# Binder mutations at the surface of a Cucujiformia EB domain

The target is an EB domain-containing protein from Cucujiformia.

Target sequence, possibly one domain of the protein: MDYSILTLTFCLSITVCAQQLGKINDKCRTVQECGNFGYLCARNRTCQCLHPLYVPNKEGEECVGIIDQKCRYDSHCIEGAFCEGQKICKCKDYLYPNEDGLCSSHS

Starting minibinder: SFDYLIRRVRELEGETDISRAAARIKPMLREAVAELEREGAEKNAKAIKRLRQIIAVLTIQGELFQSPRDIIDFVVFQLQ

Modelled complex:
Amino acid sequence: MDYSILTLTFCLSITVCAQQLGKINDKCRTVQECGNFGYLCARNRTCQCLHPLYVPNKEGEECVGIIDQKCRYDSHCIEGAFCEGQKICKCKDYLYPNEDGLCSSHS
Amino acid sequence: SFDYLIRRVRELEGETDISRAAARIKPMLREAVAELEREGAEKNAKAIKRLRQIIAVLTIQGELFQSPRDIIDFVVFQLQ
């Protein structure tokens, strides 16, 4: 049995073999192996956030953008923000950006 | 509106030293900030903020990029 054929068939049938972009501290050779927004592939060959514009999310696993950063999905933005027009992080209703670009209930 | 600045940054694609790439880009961004402030800081506030954010990343993390190309691609992405 050809190992290459068996591997290809397995990957086509199961999403677990789909390539997933790296999260914070995952190994990388190029930035393209990290998440879509807000990452760099650091010299130590790990995915890191582009501080201070992109920061670790609450779980510390993925980089998320502060207010006015580019995005595609709401999950690309800091807590309390959404991806307006699939383009830019904005605070949800009733929240306002502070000096650090985070969303809070105080203006 | 940053088209000229993007072209200037892309001209650095031949650079091979990461620190020198950051060191050459930051003054271009600071000059652009100064020009926008002279034109009108309030009317240009959004553009000035964007430029200062790029400068902040290059200042904090410029040495962590793997290559000058990654720095250039980041800066161009932010200016678009």

All structures and outcomes described here are computed predictions rather than experimental measurements.

## The third helix, the following loop and position 74

In E63M+F65Y, the binder loses Glu63, which grazes target Arg43, and Phe65, which packs against target Leu40 and Leu50. Predicted affinity decreases sharply, and no reliable pose emerges. The leucines may accommodate a hydroxyl poorly, but either mutation could be responsible.

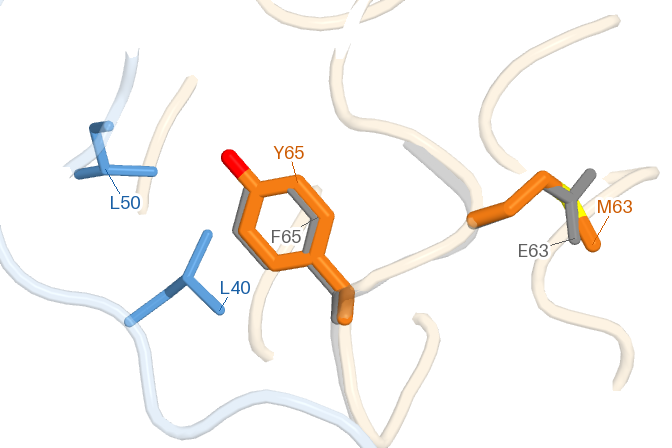
F65Y and E63M beside target Leu40 and Leu50, with old side chains in gray, new ones in orange and target residues in blue. Dashes in these pictures mark polar contacts in a single prediction; only those that persist from model to model count as bonds in the text.

Q53E alters a binder glutamine that rests on target Leu53 and hydrogen-bonds to Gln69. The mutant ranks about level with the parent sequence, the best design so far, and is not retained. Glutamate, similar in shape, keeps both contacts.

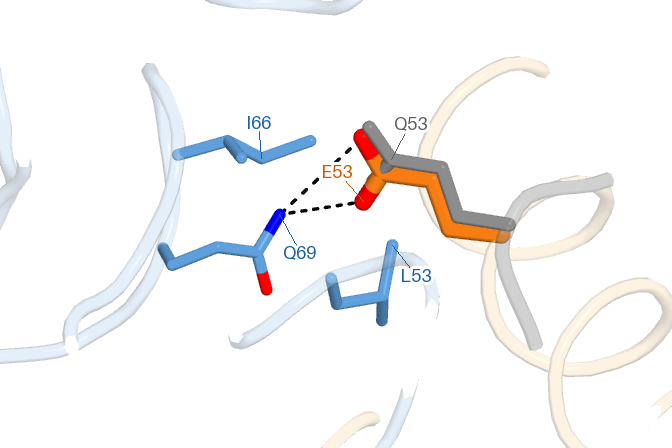
Q53E with target Leu53, Ile66 and Gln69.

Q66Y+Q78H replaces binder Gln66, which packs on target Cys41 and hydrogen-bonds to the Ala42 backbone, and binder Gln78, which brushes target Leu53, Tyr54, Gln69 and Lys70. The pair is predicted to destabilize the complex severely. One of the rings may fit badly, but without a dependable pose the cause stays open.

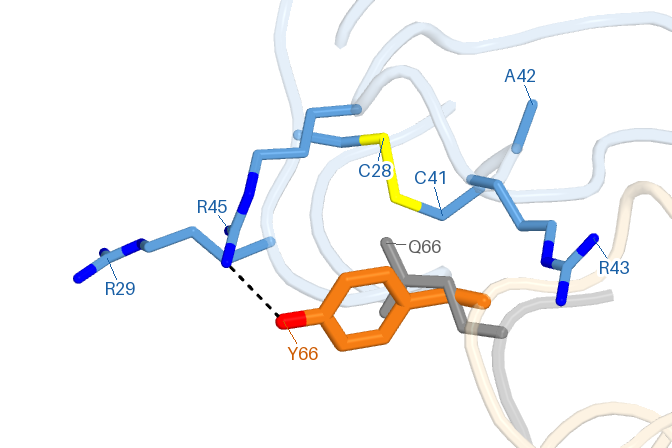
Q66Y among target Arg29, Cys41, Ala42, Arg43 and Arg45.

F74Q removes a fourth-helix ring that lies against target Leu50. Predicted affinity increases greatly, and this mutant becomes the parent sequence. Gln74 still touches Leu50, while binder Val57 now reaches that leucine, Gln61 reaches target Leu40, and Arg50 hydrogen-bonds to target Gln69. Binder Lys49 loses its salt bridge to target Asp68, and Phe65 its contact with Leu50. A slimmer side chain may let the third helix settle more favorably.

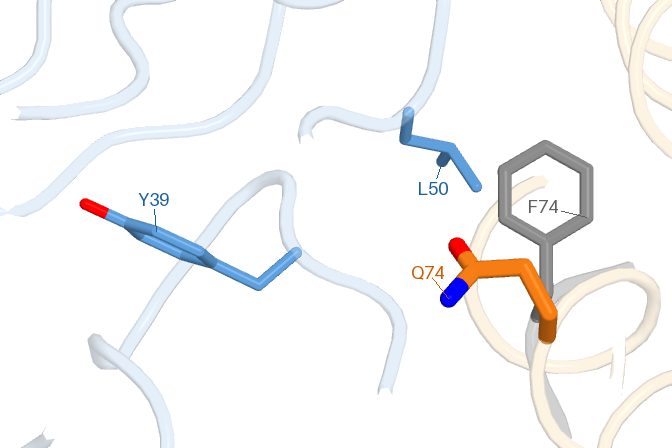
F74Q next to target Tyr39 and Leu50.

Q53F puts a ring in place of the binder glutamine that contacts target Leu53 and Gln69. It ranks far worse. Phenylalanine packs on target Leu53 and Ile66 but cannot hydrogen-bond to Gln69. Binder Arg50 also loses its hydrogen bonds and approaches the like charge of target Lys70, so the added packing probably costs too much polar pairing.

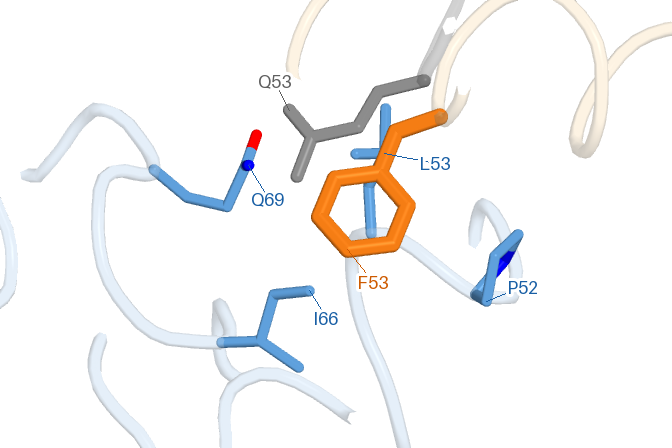
Q53F with target Pro52, Leu53, Ile66 and Gln69.

Q53E+Q66L combines the earlier glutamate with replacement of binder Gln66, which now hydrogen-bonds to the backbone of target Arg29, Cys41 and Ala42 and packs on Cys41. This is predicted to stabilize the complex, and both mutations are carried forward. Glu53 preserves the contacts with target Leu53 and Gln69, while Leu66 packs on Cys41 and Arg45 and pairs its backbone with that of Cys41. The binder's Lys49 salt bridge returns, as does Phe65 packing on target Leu50. Since Q53E was neutral earlier, leucine's nonpolar packing is a plausible cause, though Q66L is never tested alone.

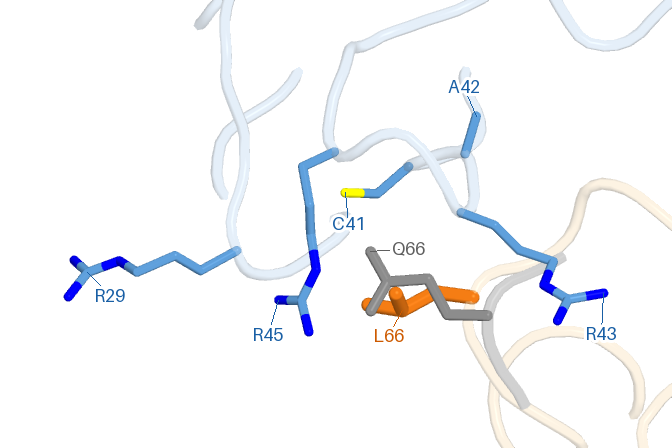
Q66L beside target Arg29, Cys41, Ala42, Arg43 and Arg45.

## Around the target's Arg29 and Arg43

E63L changes the binder glutamate at the fringe of target Arg43. Predicted affinity decreases. Leucine is just as peripheral, so the contacts offer no explanation, although a longer-range attraction to the arginine may be lost.

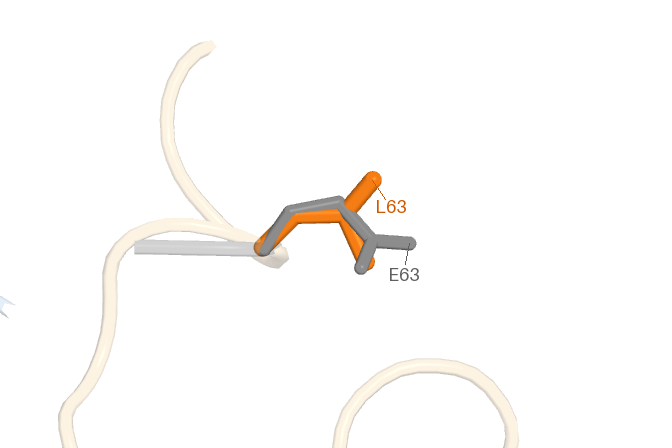
E63L, with no target residue near enough to be drawn.

S67H enlarges a binder loop serine that has no stable contact with the target. The mutant ranks much worse. Histidine hydrogen-bonds to the backbone of target Arg29, but binder Arg50 loses its bond to the backbone of target Asp68. Accommodating the ring may shift the binder and disturb distant contacts.

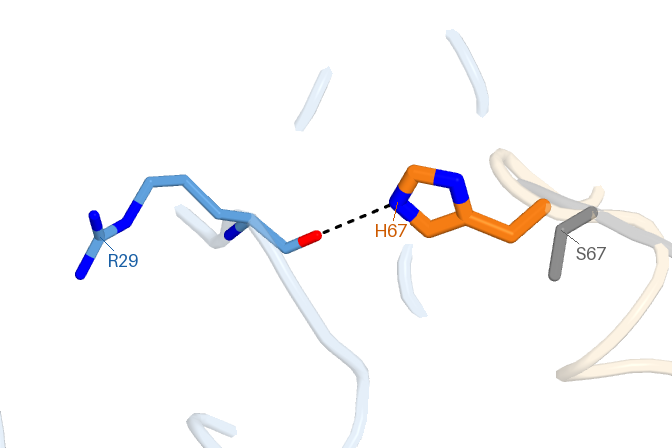
S67H and target Arg29.

P27E+L64D changes binder Pro27, which makes no lasting target contact, and Leu64, whose backbone hydrogen-bonds to that of target Arg43. Predicted affinity increases, and the pair enters the parent sequence. Asp64 keeps the backbone bond and Glu27 stays out of contact. Binder Ile18 and Gln61 stop packing on target Arg43 and Leu40, respectively, and Leu66 loses its backbone bond to Cys41. The contacts do not explain the gain, and neither mutation can be credited alone.

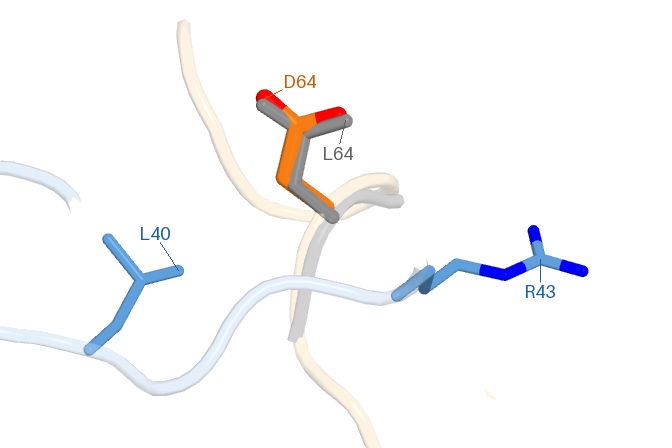
L64D near target Leu40 and Arg43.

D64S shortens the binder residue just introduced opposite target Arg43. Predicted affinity is essentially unchanged, so aspartate stays. Serine makes the same backbone bond, and binder Gln61 regains target Leu40. A negative charge thus appears unnecessary at position 64.

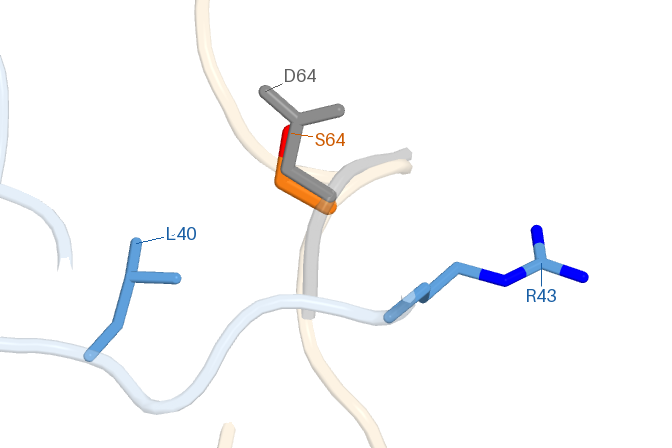
D64S near target Leu40 and Arg43.

## Facing the target's Leu50 to Leu53

I60E+Q74F replaces binder Ile60, which packs on target Pro52, and Gln74, which touches Leu50. The mutant is predicted to destabilize the complex. Glu60 lies against target His51 instead of Pro52, and Phe74 contacts Leu50. The lost nonpolar cover on the proline may matter, but reversing the favorable F74Q could also account for the decline.

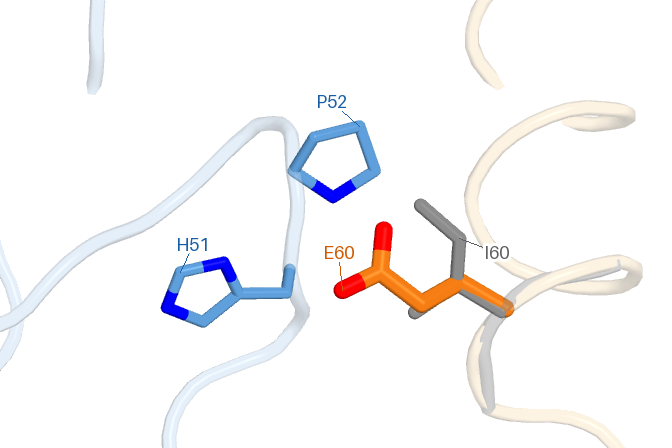
I60E beside target His51 and Pro52.

V57P alters the binder valine that sits on target Leu50 and Leu53. It ranks worse. Proline touches the whole stretch from Leu50 to Leu53, yet binder Phe65 leaves Leu50, Phe77 loses its backbone bond to target Lys70, and Glu53 nears the like-charged target Asp68. Lacking an amide hydrogen, proline probably distorts the helix.

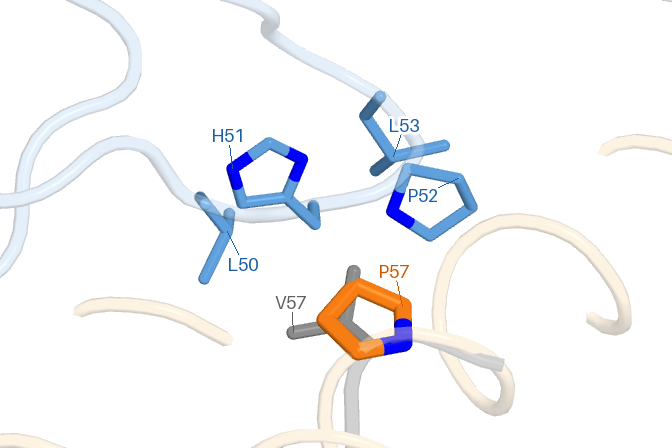
V57P against target Leu50, His51, Pro52 and Leu53.

R50Q+E53R changes binder Arg50, by now only skimming target Asp68 and Lys70, and Glu53, which contacts target Leu53 and Gln69. Predicted affinity decreases. Gln50 finds no consistent partner, while Arg53 keeps Leu53 but hydrogen-bonds to the backbone of target Ile67 instead of to Gln69. As with Q53F, losing Gln69 may contribute, although the two mutations are not separated.

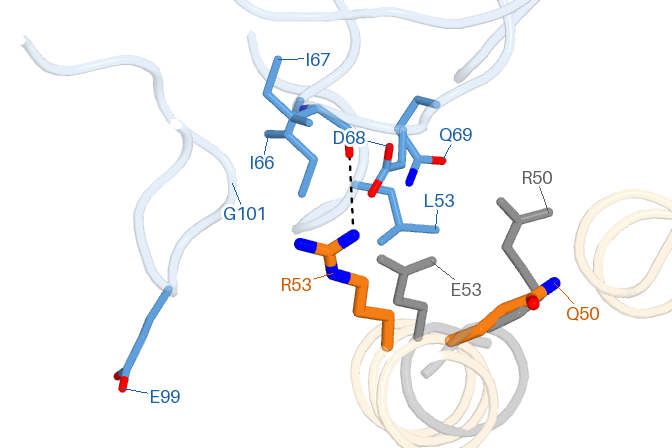
E53R and R50Q with target Leu53, Ile67, Asp68 and Gln69.

## The periphery and the fourth helix

E39Q+K46A removes the charges of binder Glu39 and Lys46, neither of which steadily touches the target. The ranking barely moves, and the parent sequence stands. The replacements also stay clear of the target, which probably explains the tolerance.

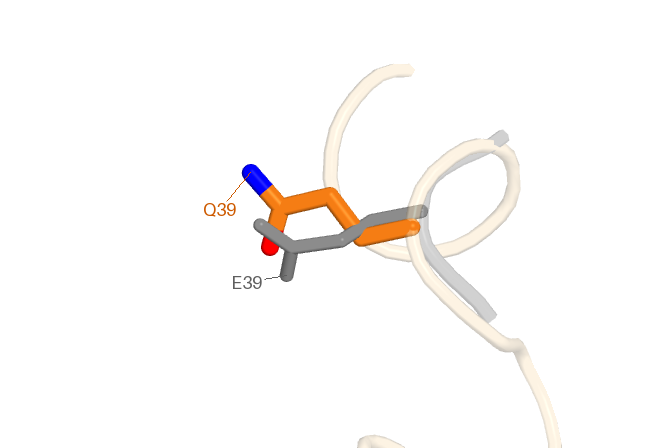
E39Q, with no target residue close enough to appear.

D64Y+F77W changes binder Asp64, backbone-bonded to target Arg43, and Phe77, which packs on target Phe37 and Lys70 and hydrogen-bonds to Lys70 through its backbone. Predicted affinity holds about steady, and the pair is not adopted. Both new residues preserve these contacts, while binder Gln61 gains target Leu40 and Val57 loses Leu50. Both sites seem to have room for a larger ring without profiting from it.

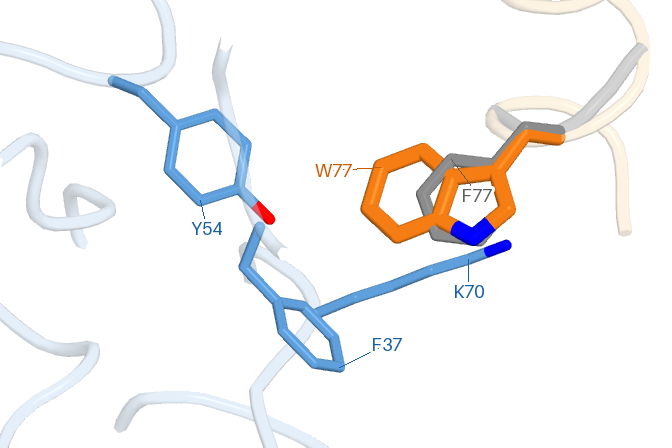
F77W with target Phe37, Tyr54 and Lys70.

Q80E modifies the binder's terminal glutamine, which scarcely reaches target Lys70. It is predicted neither to stabilize nor to destabilize the complex appreciably, and glutamine remains. Glu80 gains a backbone hydrogen bond to Lys70, perhaps worth little at a mobile chain end.

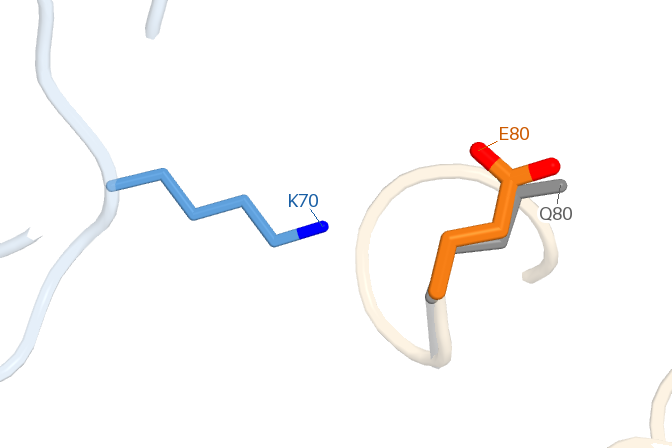
Q80E and target Lys70.

A56V+D64M replaces binder Ala56, which packs on target Pro52, and Asp64, the backbone partner of target Arg43. This mutant ranks worse. Both contacts persist and Met64 adds packing on target Gln48, while binder Gln61 gains target Leu40 and Phe65 loses Leu50. Given the tolerance of position 64, a branched valine crowding Pro52 is the likelier cause, though it is not isolated.

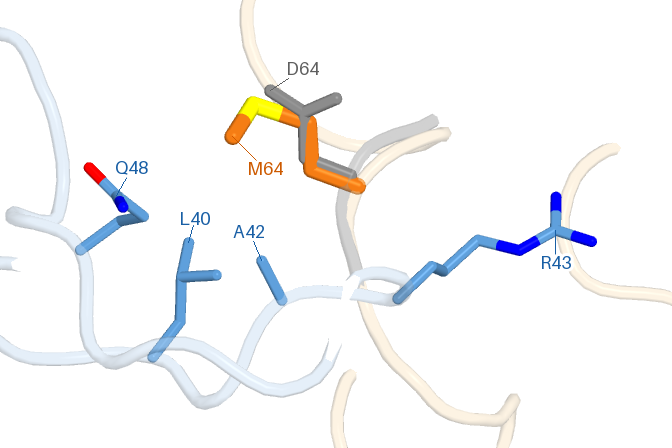
D64M among target Leu40, Ala42, Arg43 and Gln48.

D70K+Q74K places lysines at binder Asp70, which has no persistent target contact, and Gln74, which rests on target Leu50. Predicted affinity decreases steeply, and the binder has no trustworthy pose. Positive charge may be unwelcome beside the leucine, or the charge reversal may upset the helix.

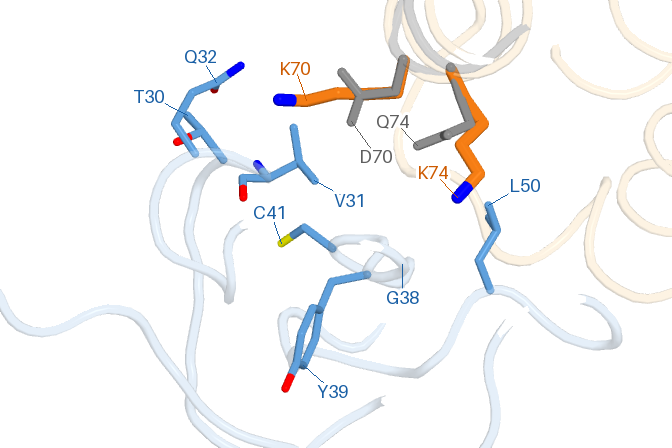
Q74K and D70K laid onto the earlier design's pose, near target Val31, Gln32, Tyr39 and Leu50.

F65E+Q74M exchanges binder Phe65, packed on target Leu40 and Leu50, and Gln74, also on Leu50. The pair is predicted to destabilize the complex strongly, and the pose is uncertain. Burying a carboxylate against leucines is a likely penalty, though methionine may contribute.

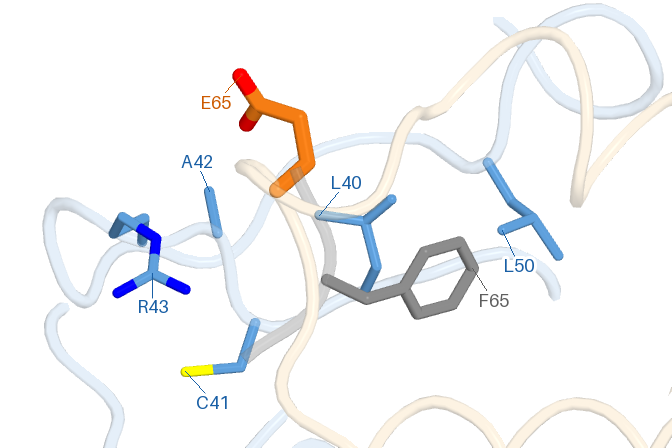
F65E with target Leu40, Cys41, Ala42, Arg43 and Leu50.

## What the target favors

The best design carries P27E+Q53E+L64D+Q66L+F74Q. It ranks far better than the starting binder, and its interface is predicted with confidence.

Final sequence: SFDYLIRRVRELEGETDISRAAARIKEMLREAVAELEREGAEKNAKAIKRLREIIAVLTIQGEDFLSPRDIIDQVVFQLQ

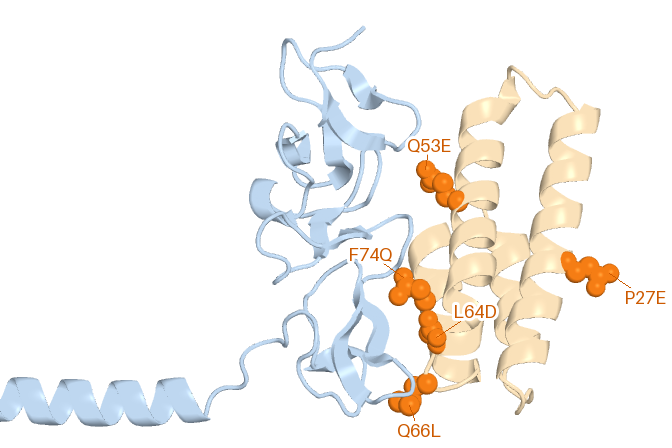
The whole final complex, with the target in pale blue, the binder in pale orange and side chains that differ from the start as orange spheres.

The predictions favor nonpolar cover for the target's Leu40 and its Leu50 to Leu53 stretch, supplied by binder Ala56, Val57, Ile60 and Phe65. Binder Gln61 hydrogen-bonds to the backbone of target Cys49 and His51, although it is never varied. At binder position 74, glutamine is strongly preferred to phenylalanine against target Leu50.

Around this core, binder position 53 suits glutamine or glutamate, which can both pack on target Leu53 and hydrogen-bond to Gln69, while Lys49 pairs with target Asp68. Leucine fits binder position 66, against target Cys41, Arg43 and Arg45, and an aromatic ring at 77 covers target Phe37 and Lys70. Position 64 binds target Arg43 through its backbone and appears to accept varied side chains.

The predictions argue against phenylalanine at binder position 53, proline at 57, leucine at 63 and histidine at 67. On the weaker evidence of paired mutations, they also discourage replacing Phe65, enlarging Ala56, placing tyrosine at 66, or introducing charge at 60 or 74. Extra contacts alone are a poor guide, since several mutants gain them locally, lose others elsewhere and rank worse.